The target is a rhodanese-related sulfurtransferase from Bacteroidota.

Target sequence: MEIIKWLENWFSSHCNGDWEHENPLIIQSTSNPGWSIIINLSETYLQDLNIEYFLIETSETEWYGYSIKNEQFKAAGDPTKLHFLLELFKKIVEDNS

Starting nanobody, numbered sequentially along the chain: EVQLVESGGGLVQPGGSLRLSCAASGFTDDFDVRIGWVRRAPGKGEELVAYINPFFDVTDYADSVKGRFTISADISKNTAYLQMNSLRVEDTAVYYCAKGPARGRGEFDHWGQGTLVTVSS

Folding the sequences together gives this model.
Amino acid sequence: MEIIKWLENWFSSHCNGDWEHENPLIIQSTSNPGWSIIINLSETYLQDLNIEYFLIETSETEWYGYSIKNEQFKAAGDPTKLHFLLELFKKIVEDNS
Amino acid sequence: EVQLVESGGGLVQPGGSLRLSCAASGFTDDFDVRIGWVRRAPGKGEELVAYINPFFDVTDYADSVKGRFTISADISKNTAYLQMNSLRVEDTAVYYCAKGPARGRGEFDHWGQGTLVTVSS
């Protein structure tokens, strides 16, 4: 609940009538199985941030990966990682503000 | 069911260029997918030429083609491309598009029929 409210606030703080049309936030379940997340970062404080692709795979069922490139946060993880990946994004935002 | 269809092969002189395409049907948008090109030259084994993870846009190349070949993908068209520049006679091979998981052992589990590239004067 806390992380979802944080994400709502982050998204709404960038909405201005135009930005949200060009910068969708996408969370999908995947057939791995797992989750994928795309958060557009254009015209945010993070737009110039670059994080090389990183993958942790401790088992067939425990894994996640992410990158920031081309003004997009992209992440994926196993079915138990949705909350974790959103907290990861929050930490990145907070560490770079 | 995943199906892979290659195109773009042909005959070219040394120093020339070709662009191979691999159109996929049934392709998922999962991060757990990589698409690659494997070539087989006459009398030689398989060589993994290049691959891409389209979700993360992560690429890798065989040393024999670095700086000459570029792999890319257009997720909206379910298509991967291999731009081959500065072609040499030793690049002559049948080029197979292949798809597999991006994690773990990384073995390819779906293969196209192959497209012949011939580099000769």
């Amino acid at each position: 609940m806390e992380i979802i409210k944080w994400l709502e606030n982050w998204f709404s703080s960038h909405c201005n009538g135009d930005w949200e049309h060009e910068n969708p936030l996408i969370i999908q379940s995947t057939s791995n199985p797992g989750w994928s997340i795309i958060i557009n970062l254009s015209e945010t404080y993070l737009q110039d941030l670059n994080i090389e692709y990183f993958l942790i795979e401790t088992s067939e069922t425990e894994w996640y990966g992410y990158s920031i490139k081309n003004e997009q946060f992209k992440a994926a993880g196993d079915p138990t990682k949705l909350h974790f990946l959103l907290e990861l994004f929050k930490k990145i935002v907070e560490d770079n503000s | 069911e995943v199906q892979l269809v290659e195109s773009g092969g042909g005959l070219v002189q040394p120093g020339g260029s070709l662009r191979l395409s691999c159109a996929a049907s049934g392709f998922t948008d999962d991060f757990d997918v990589r698409i690659g090109w494997v070539r087989r030259a006459p009398g030689k084994g398989e060589e993994l030429v290049a691959y891409i993870n389209p979700f993360f846009d992560v690429t890798d190349y065989a040393d024999s083609v670095k700086g000459r070949f570029t792999i890319s993908a257009d997720i909206s068209k379910n298509t991967a491309y291999l731009q081959m520049n500065s072609l040499r006679v030793e690049d002559t091979a049948v080029y197979y598009c292949a798809k597999g998981p991006a994690r773990g052992r990384g073995e390819f589990d779906h293969w196209g029929q192959g497209t012949l590239v011939t580099v000769s004067s």

Every structure and every effect on binding described here is a computational prediction, not a measurement.

The first mutant changes the binder's D to S at position 30, in CDR1, and R to Q at position 103, in CDR3. D30 touches target S31 and N32, while R103 lies against target L55 and W63 and forms a salt bridge with E57. In the model, the pair makes the binder stickier, and it becomes the running best. S30 hydrogen-bonds to target S36, and binder D29 takes over the bonds to target S31. Q103 bonds to target N32 and the backbone of E60. These polar links may outweigh the lost salt bridge, though neither mutation can be credited alone.

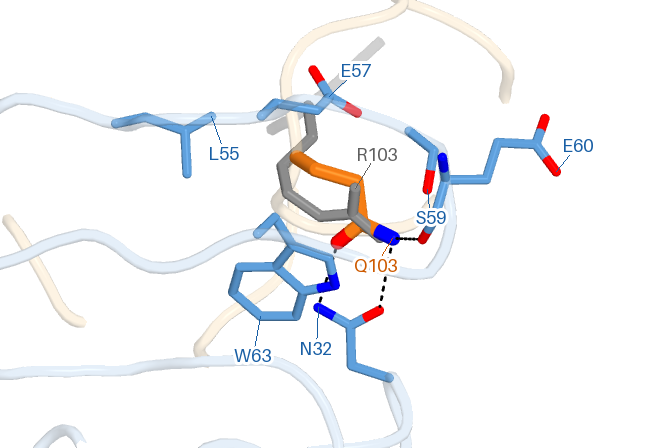
R to Q at position 103, with the old side chain gray, the new one orange, and target residues including N32, E57, E60 and W63 blue. Dashes in these pictures mark polar contacts in a single prediction; the description keeps to bonds found in a majority of the models.

Next come F to Y at position 55, in CDR2, and A to V at position 102, in CDR3. F55 rests on target S36, I38 and K74, and A102 grazes target N32. Against the running best, predicted binding is weaker. V102 reaches target W63, while Y55 bonds to the target backbone at I37 and A75 but leaves S36. Burying a hydroxyl may cost more than those bonds repay.

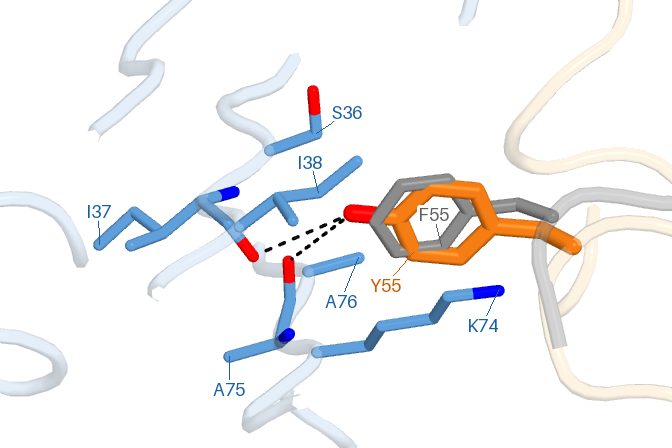
F to Y at position 55, beside target S36, I37, I38 and A75.

Another mutant pairs D to N at position 32 with F to H at position 56. D32 only brushes the target, whereas F56 nestles among target Y53, G65, Y66, K74, A75 and A76. With these mutations, affinity is expected to fall sharply. The new asparagine stays peripheral, and H56 bonds to target S67 but loses G65, A75 and A76. A smaller, polar ring probably fills this pocket poorly.

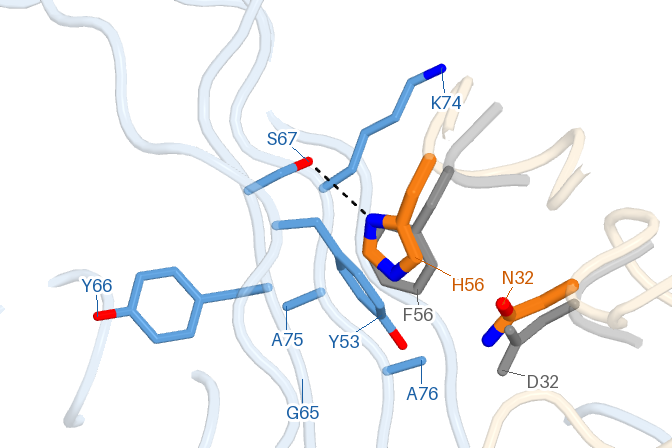
F to H at position 56 and D to N at position 32, with target Y53, Y66 and S67.

Now take S to T at position 30 and F to V at position 56. S30 bonds to target S36, and F56 fills the pocket beside target Y53. Computed affinity worsens greatly. T30 finds no steady partner, and V56 keeps only target Y53. Valine is hydrophobic but seems too short to replace the ring.

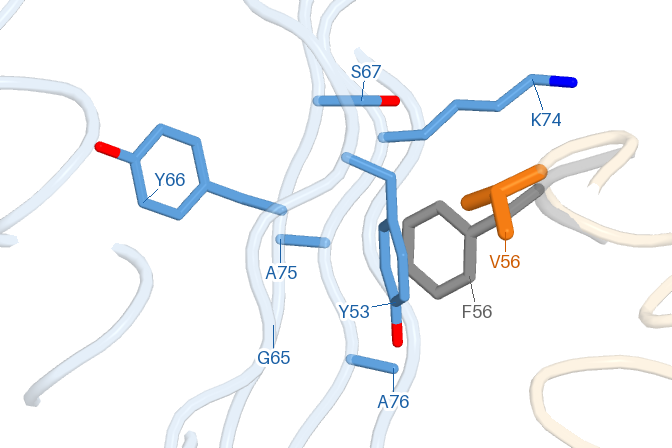
F to V at position 56, with target Y53, G65, Y66 and A76.

T to H at position 28 comes with R to Q at position 105. The old residues just skim target Q28 and E57, respectively. Predicted binding stays about level, and neither mutation is kept. The backbone of H28 bonds to target S31, binder D29 loses a bond to that same residue, and Q105 has no lasting contact. It looks like an even trade at the rim.

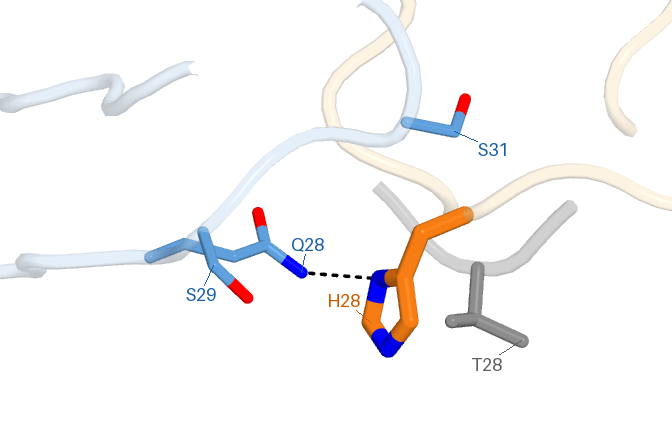
T to H at position 28, near target Q28, S29 and S31.

In CDR3, P to R at position 101 and A to L at position 102 replace two residues that hardly reach target N32. Introducing them raises predicted affinity, and both carry forward. R101 bonds to the backbone of target N32 and forms a salt bridge with E60, though later models lack that bridge. L102 leans on target W63, and binder D32 picks up target T30. The loop probably benefits from having both a polar anchor and hydrophobic cover for the tryptophan.

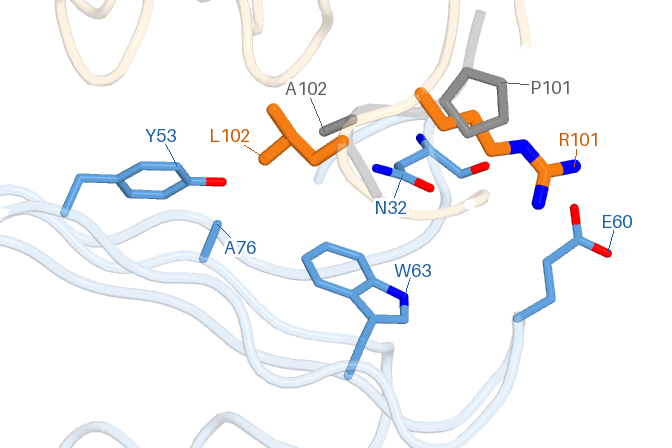
A to L at position 102 and P to R at position 101, with target N32, E60 and W63.

A single mutation follows, N to I at position 53, where the CDR2 asparagine makes only glancing contact with target Y53. This renders the modelled binder stickier and gives a new running best. I53 settles against the tyrosine, whose flat ring likely suits a hydrocarbon side chain better than an amide.

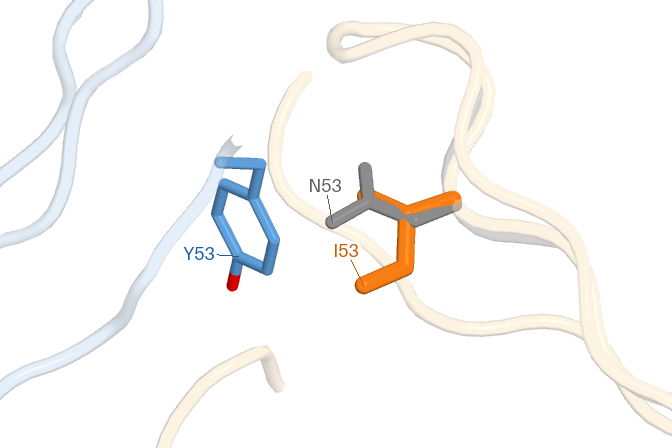
N to I at binder position 53, next to target Y53.

The next mutant combines Q to R at position 103 with E to Y at position 107. Q103 bonds to target N32 and touches E57, E60 and W63, while E107 has no stable contact. Compared with the running best, computed binding is far weaker. R103 forms a salt bridge with target E57 but loses N32 and W63, and Y107 remains unengaged. Charge pairing apparently cannot replace what glutamine does here, though position 107 may also contribute.

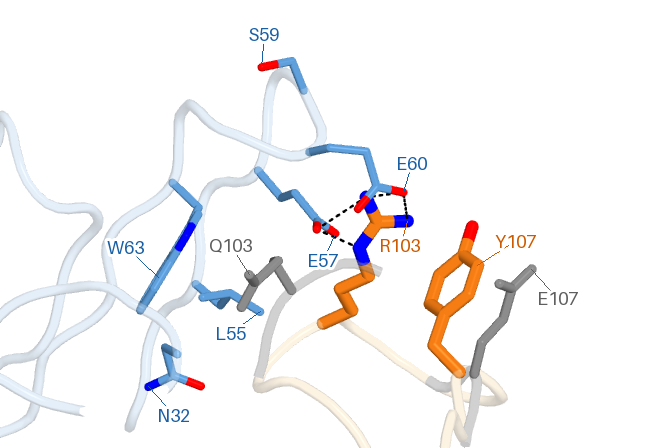
Q to R at position 103 and E to Y at position 107, with target N32, E57 and W63.

Back in CDR2, F to L at position 56 joins D to F at position 57. F56 occupies its pocket, and D57 makes a salt bridge with target K74 and a backbone bond to K69. Affinity is predicted to drop steeply. L56 retains only target G65 and Y66, and F57 lies against target K69 with the salt bridge gone. Binder I53 and F55 also lose contacts, suggesting that the whole loop sits less snugly.

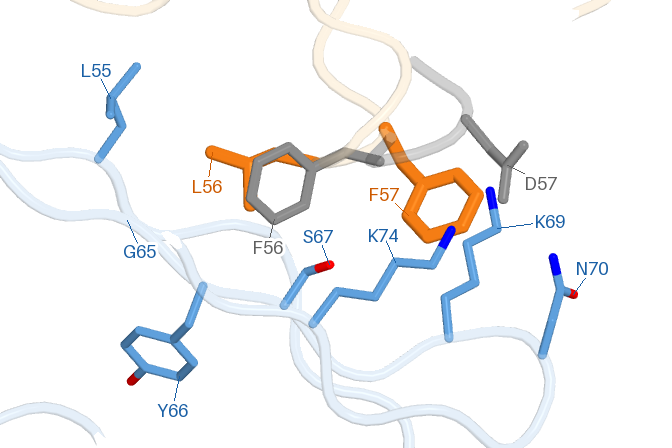
F to L at position 56 and D to F at position 57, with target G65, Y66, K69 and K74.

Consider F to E at position 55 with D to S at position 57. F55 covers target S36, I38, K74 and A75, and D57 pairs with that same lysine. Modelled affinity comes out much worse. E55 keeps just the backbone bond to target K74, and S57 scarcely meets target K69. Moving the negative charge along the loop seems to sacrifice both a hydrophobic contact and the salt bridge.

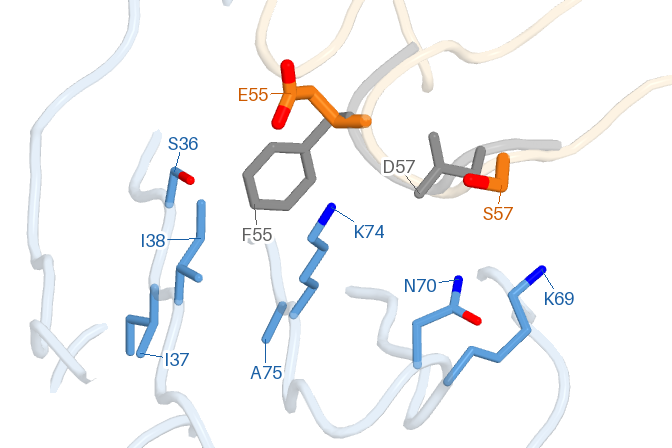
F to E at position 55 and D to S at position 57, with target I38, K69 and K74.

Q to R at position 103 is then tried alone, replacing the glutamine that bonds to target N32. Predicted binding goes down a long way. R103 touches target L55, E57 and W63 and bonds to the backbone of E60, but misses N32. This isolates the preference for glutamine, plausibly because its shorter amide is well placed for that hydrogen bond.

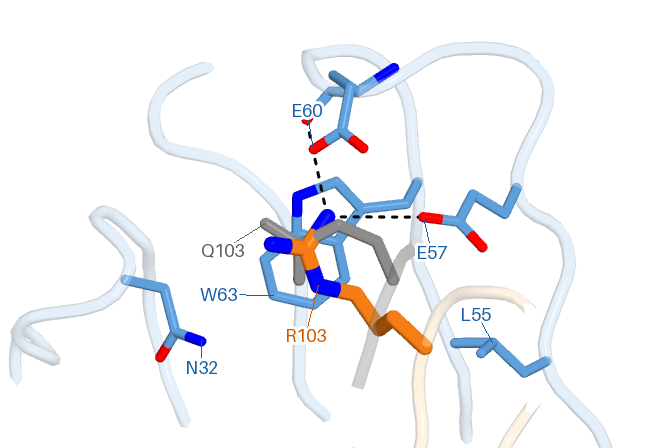
Q to R at position 103, among target N32, L55, E57, E60 and W63.

R to L at position 101 now accompanies Q to R at position 103. Both old residues hydrogen-bond to target N32. Putting the pair into the binder greatly lowers its expected affinity. L101 still touches target N32, but both bonds vanish, and new backbone bonds to it from binder D32 and L102 do not appear to compensate. Since R103 alone is so costly, the leucine's effect is unclear.

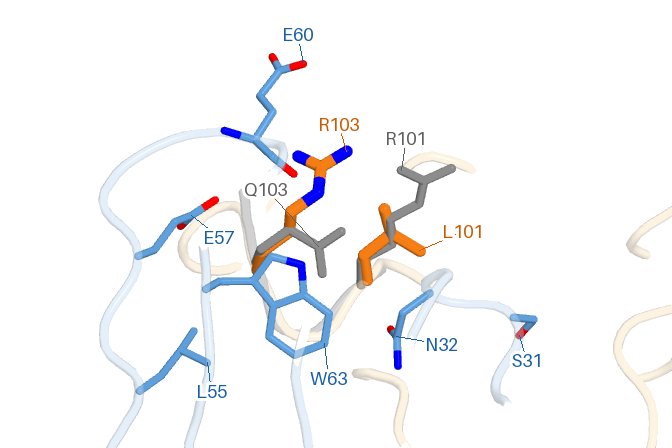
Q to R at position 103 and R to L at position 101, with target N32, E60 and W63.

Another pairing is F to R at position 55 and D to I at position 57. F55 sits over the patch around target I38, and D57 holds target K69 and K74. The predicted result is a far less sticky binder. R55 bonds to target S36 but gives up the ring's packing, I57 only grazes target K69 and N70, and binder F56 loses part of its hold. Adding positive charge and removing negative charge beside these lysines is probably unfavorable too.

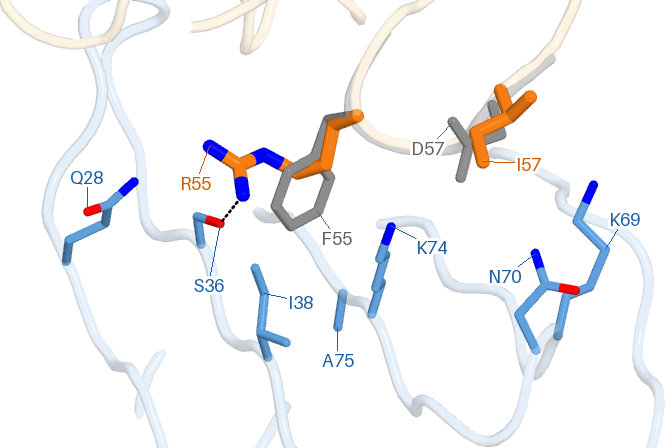
F to R at position 55 and D to I at position 57, with target S36, I38, K69 and K74.

F to T at position 56 changes only the ring that spans the pocket from target Y53 to A76. Next to the running best, modelled binding is much weaker. T56 touches target Y53 alone, while binder I53 loses that tyrosine and binder D57 loses its bond to target K69. The phenylalanine seems both to fill the pocket and to position its neighbors.

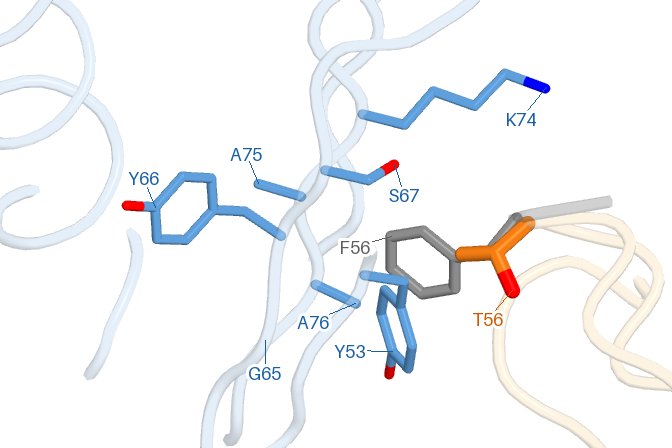
F to T at position 56, with target Y53, Y66, K74 and A76.

Next door, F to W at position 55 replaces the ring lying on target S36, I38, K74 and A75. Here affinity is expected to decrease. W55 preserves most of the contacts, including the backbone bond, but loses target A75. The larger ring may fit less neatly, although the contacts say little more.

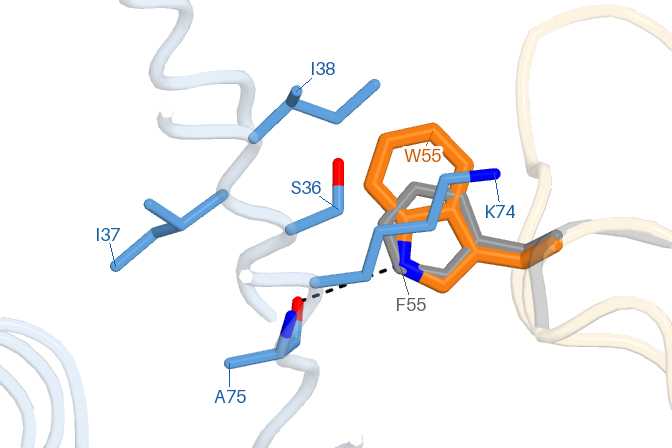
F to W at position 55, with target S36, I38, K74 and A75.

F to Y at position 56 is combined with L to W at position 102. F56 sits in its pocket, and L102 rests on target W63. Computed affinity worsens dramatically. Y56 bonds to the target backbone at G65 and A76 but no longer fits closely against them or A75. W102 spreads across target Y53, L55, W63 and A76, while binder Q103 slips from target E57 and E60. A buried hydroxyl, a crowded CDR3 or both could be responsible.

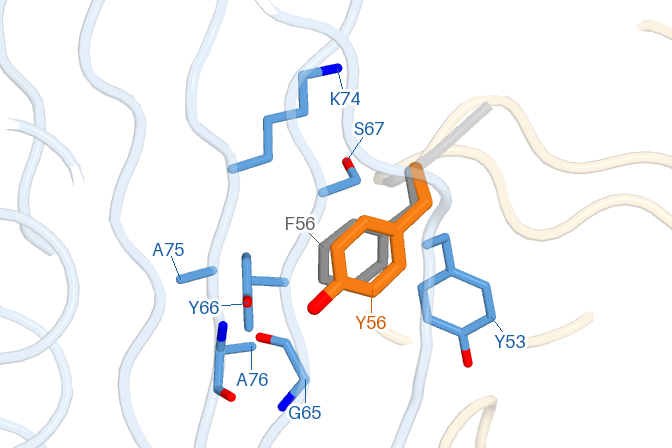
F to Y at position 56, with target G65, S67, A75 and A76.

Then come I to D at position 53 and L to V at position 102, whose old side chains lie against target Y53 and W63, respectively. Binding goes down in the prediction. V102 still reaches the tryptophan, but D53 has little contact with the tyrosine. Lost hydrophobic contact is a likely cause, though the shorter valine may share the blame.

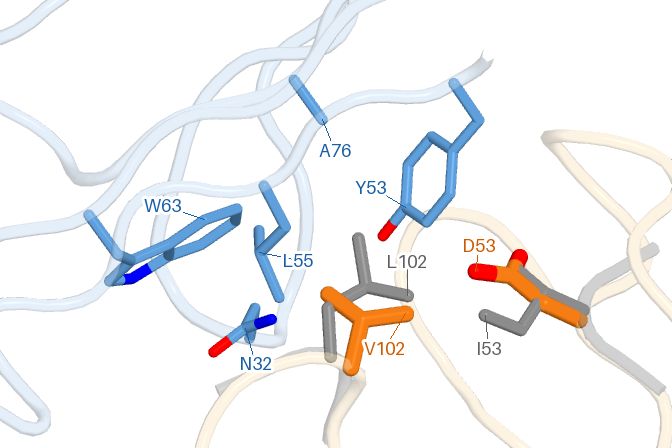
L to V at position 102 and I to D at position 53, with target Y53 and W63.

D to E at position 32 is tried with R to Y at position 101. D32 bonds to target T30 and N32, and R101 to the backbone of target N32. Introducing both leaves predicted affinity about the same, so the running best stands. E32 bonds to target Q28, S36 and N32, while Y101 touches target S31 and N32 and bonds to the S31 backbone. This polar edge seems to accept more than one hydrogen-bond network.

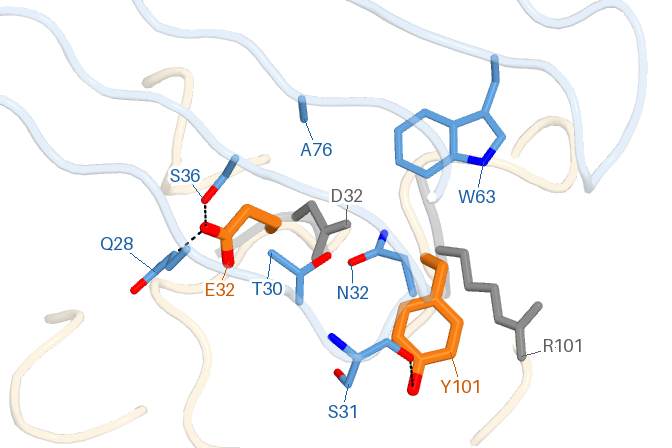
D to E at position 32 and R to Y at position 101, with target Q28, S31, N32 and S36.

The best design overall carries D to S at position 30, N to I at position 53, P to R at position 101, A to L at position 102 and R to Q at position 103. It is predicted to bind far better than the starting nanobody, and its interface is modelled with confidence.

Final sequence: EVQLVESGGGLVQPGGSLRLSCAASGFTDSFDVRIGWVRRAPGKGEELVAYIIPFFDVTDYADSVKGRFTISADISKNTAYLQMNSLRVEDTAVYYCAKGRLQGRGEFDHWGQGTLVTVSS

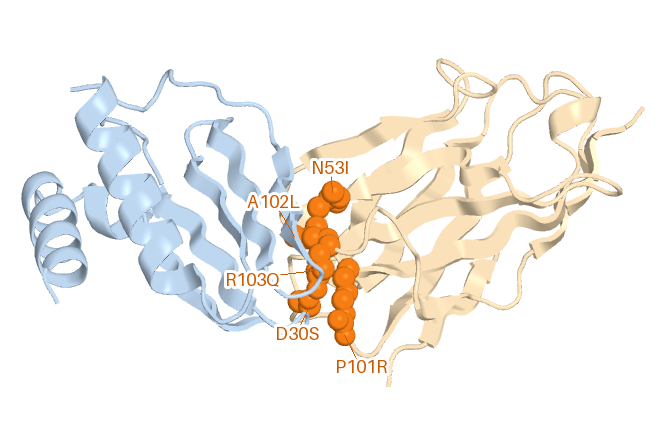
The final complex, with the target pale blue, the binder pale orange and the side chains that differ from the start as orange spheres.

The predictions favor a hydrophobic CDR2 laid across the target's strands. Binder position 56 wants phenylalanine in the pocket lined by target Y53, G65, Y66 and K74 to A76, and every mutant with a smaller or more polar residue there fares far worse. Position 55 also does best with phenylalanine, over target I38, where even tryptophan falls short. Isoleucine at position 53 joins binder V58 against target Y53. Aspartate at position 57 complements target K69 and K74, although it is only ever replaced together with a neighbor.

In CDR3, the models prefer glutamine at position 103, bonded to target N32, and a medium-sized hydrophobic residue, leucine, at position 102 against target W63. Binder positions 32 and 101 look more forgiving, with different hydrogen-bonding side chains serving around target T30 to N32. The things to avoid are arginine at position 103, charge in place of the CDR2 hydrophobic residues, and hydroxyls or bulk that add contacts at the expense of a close fit.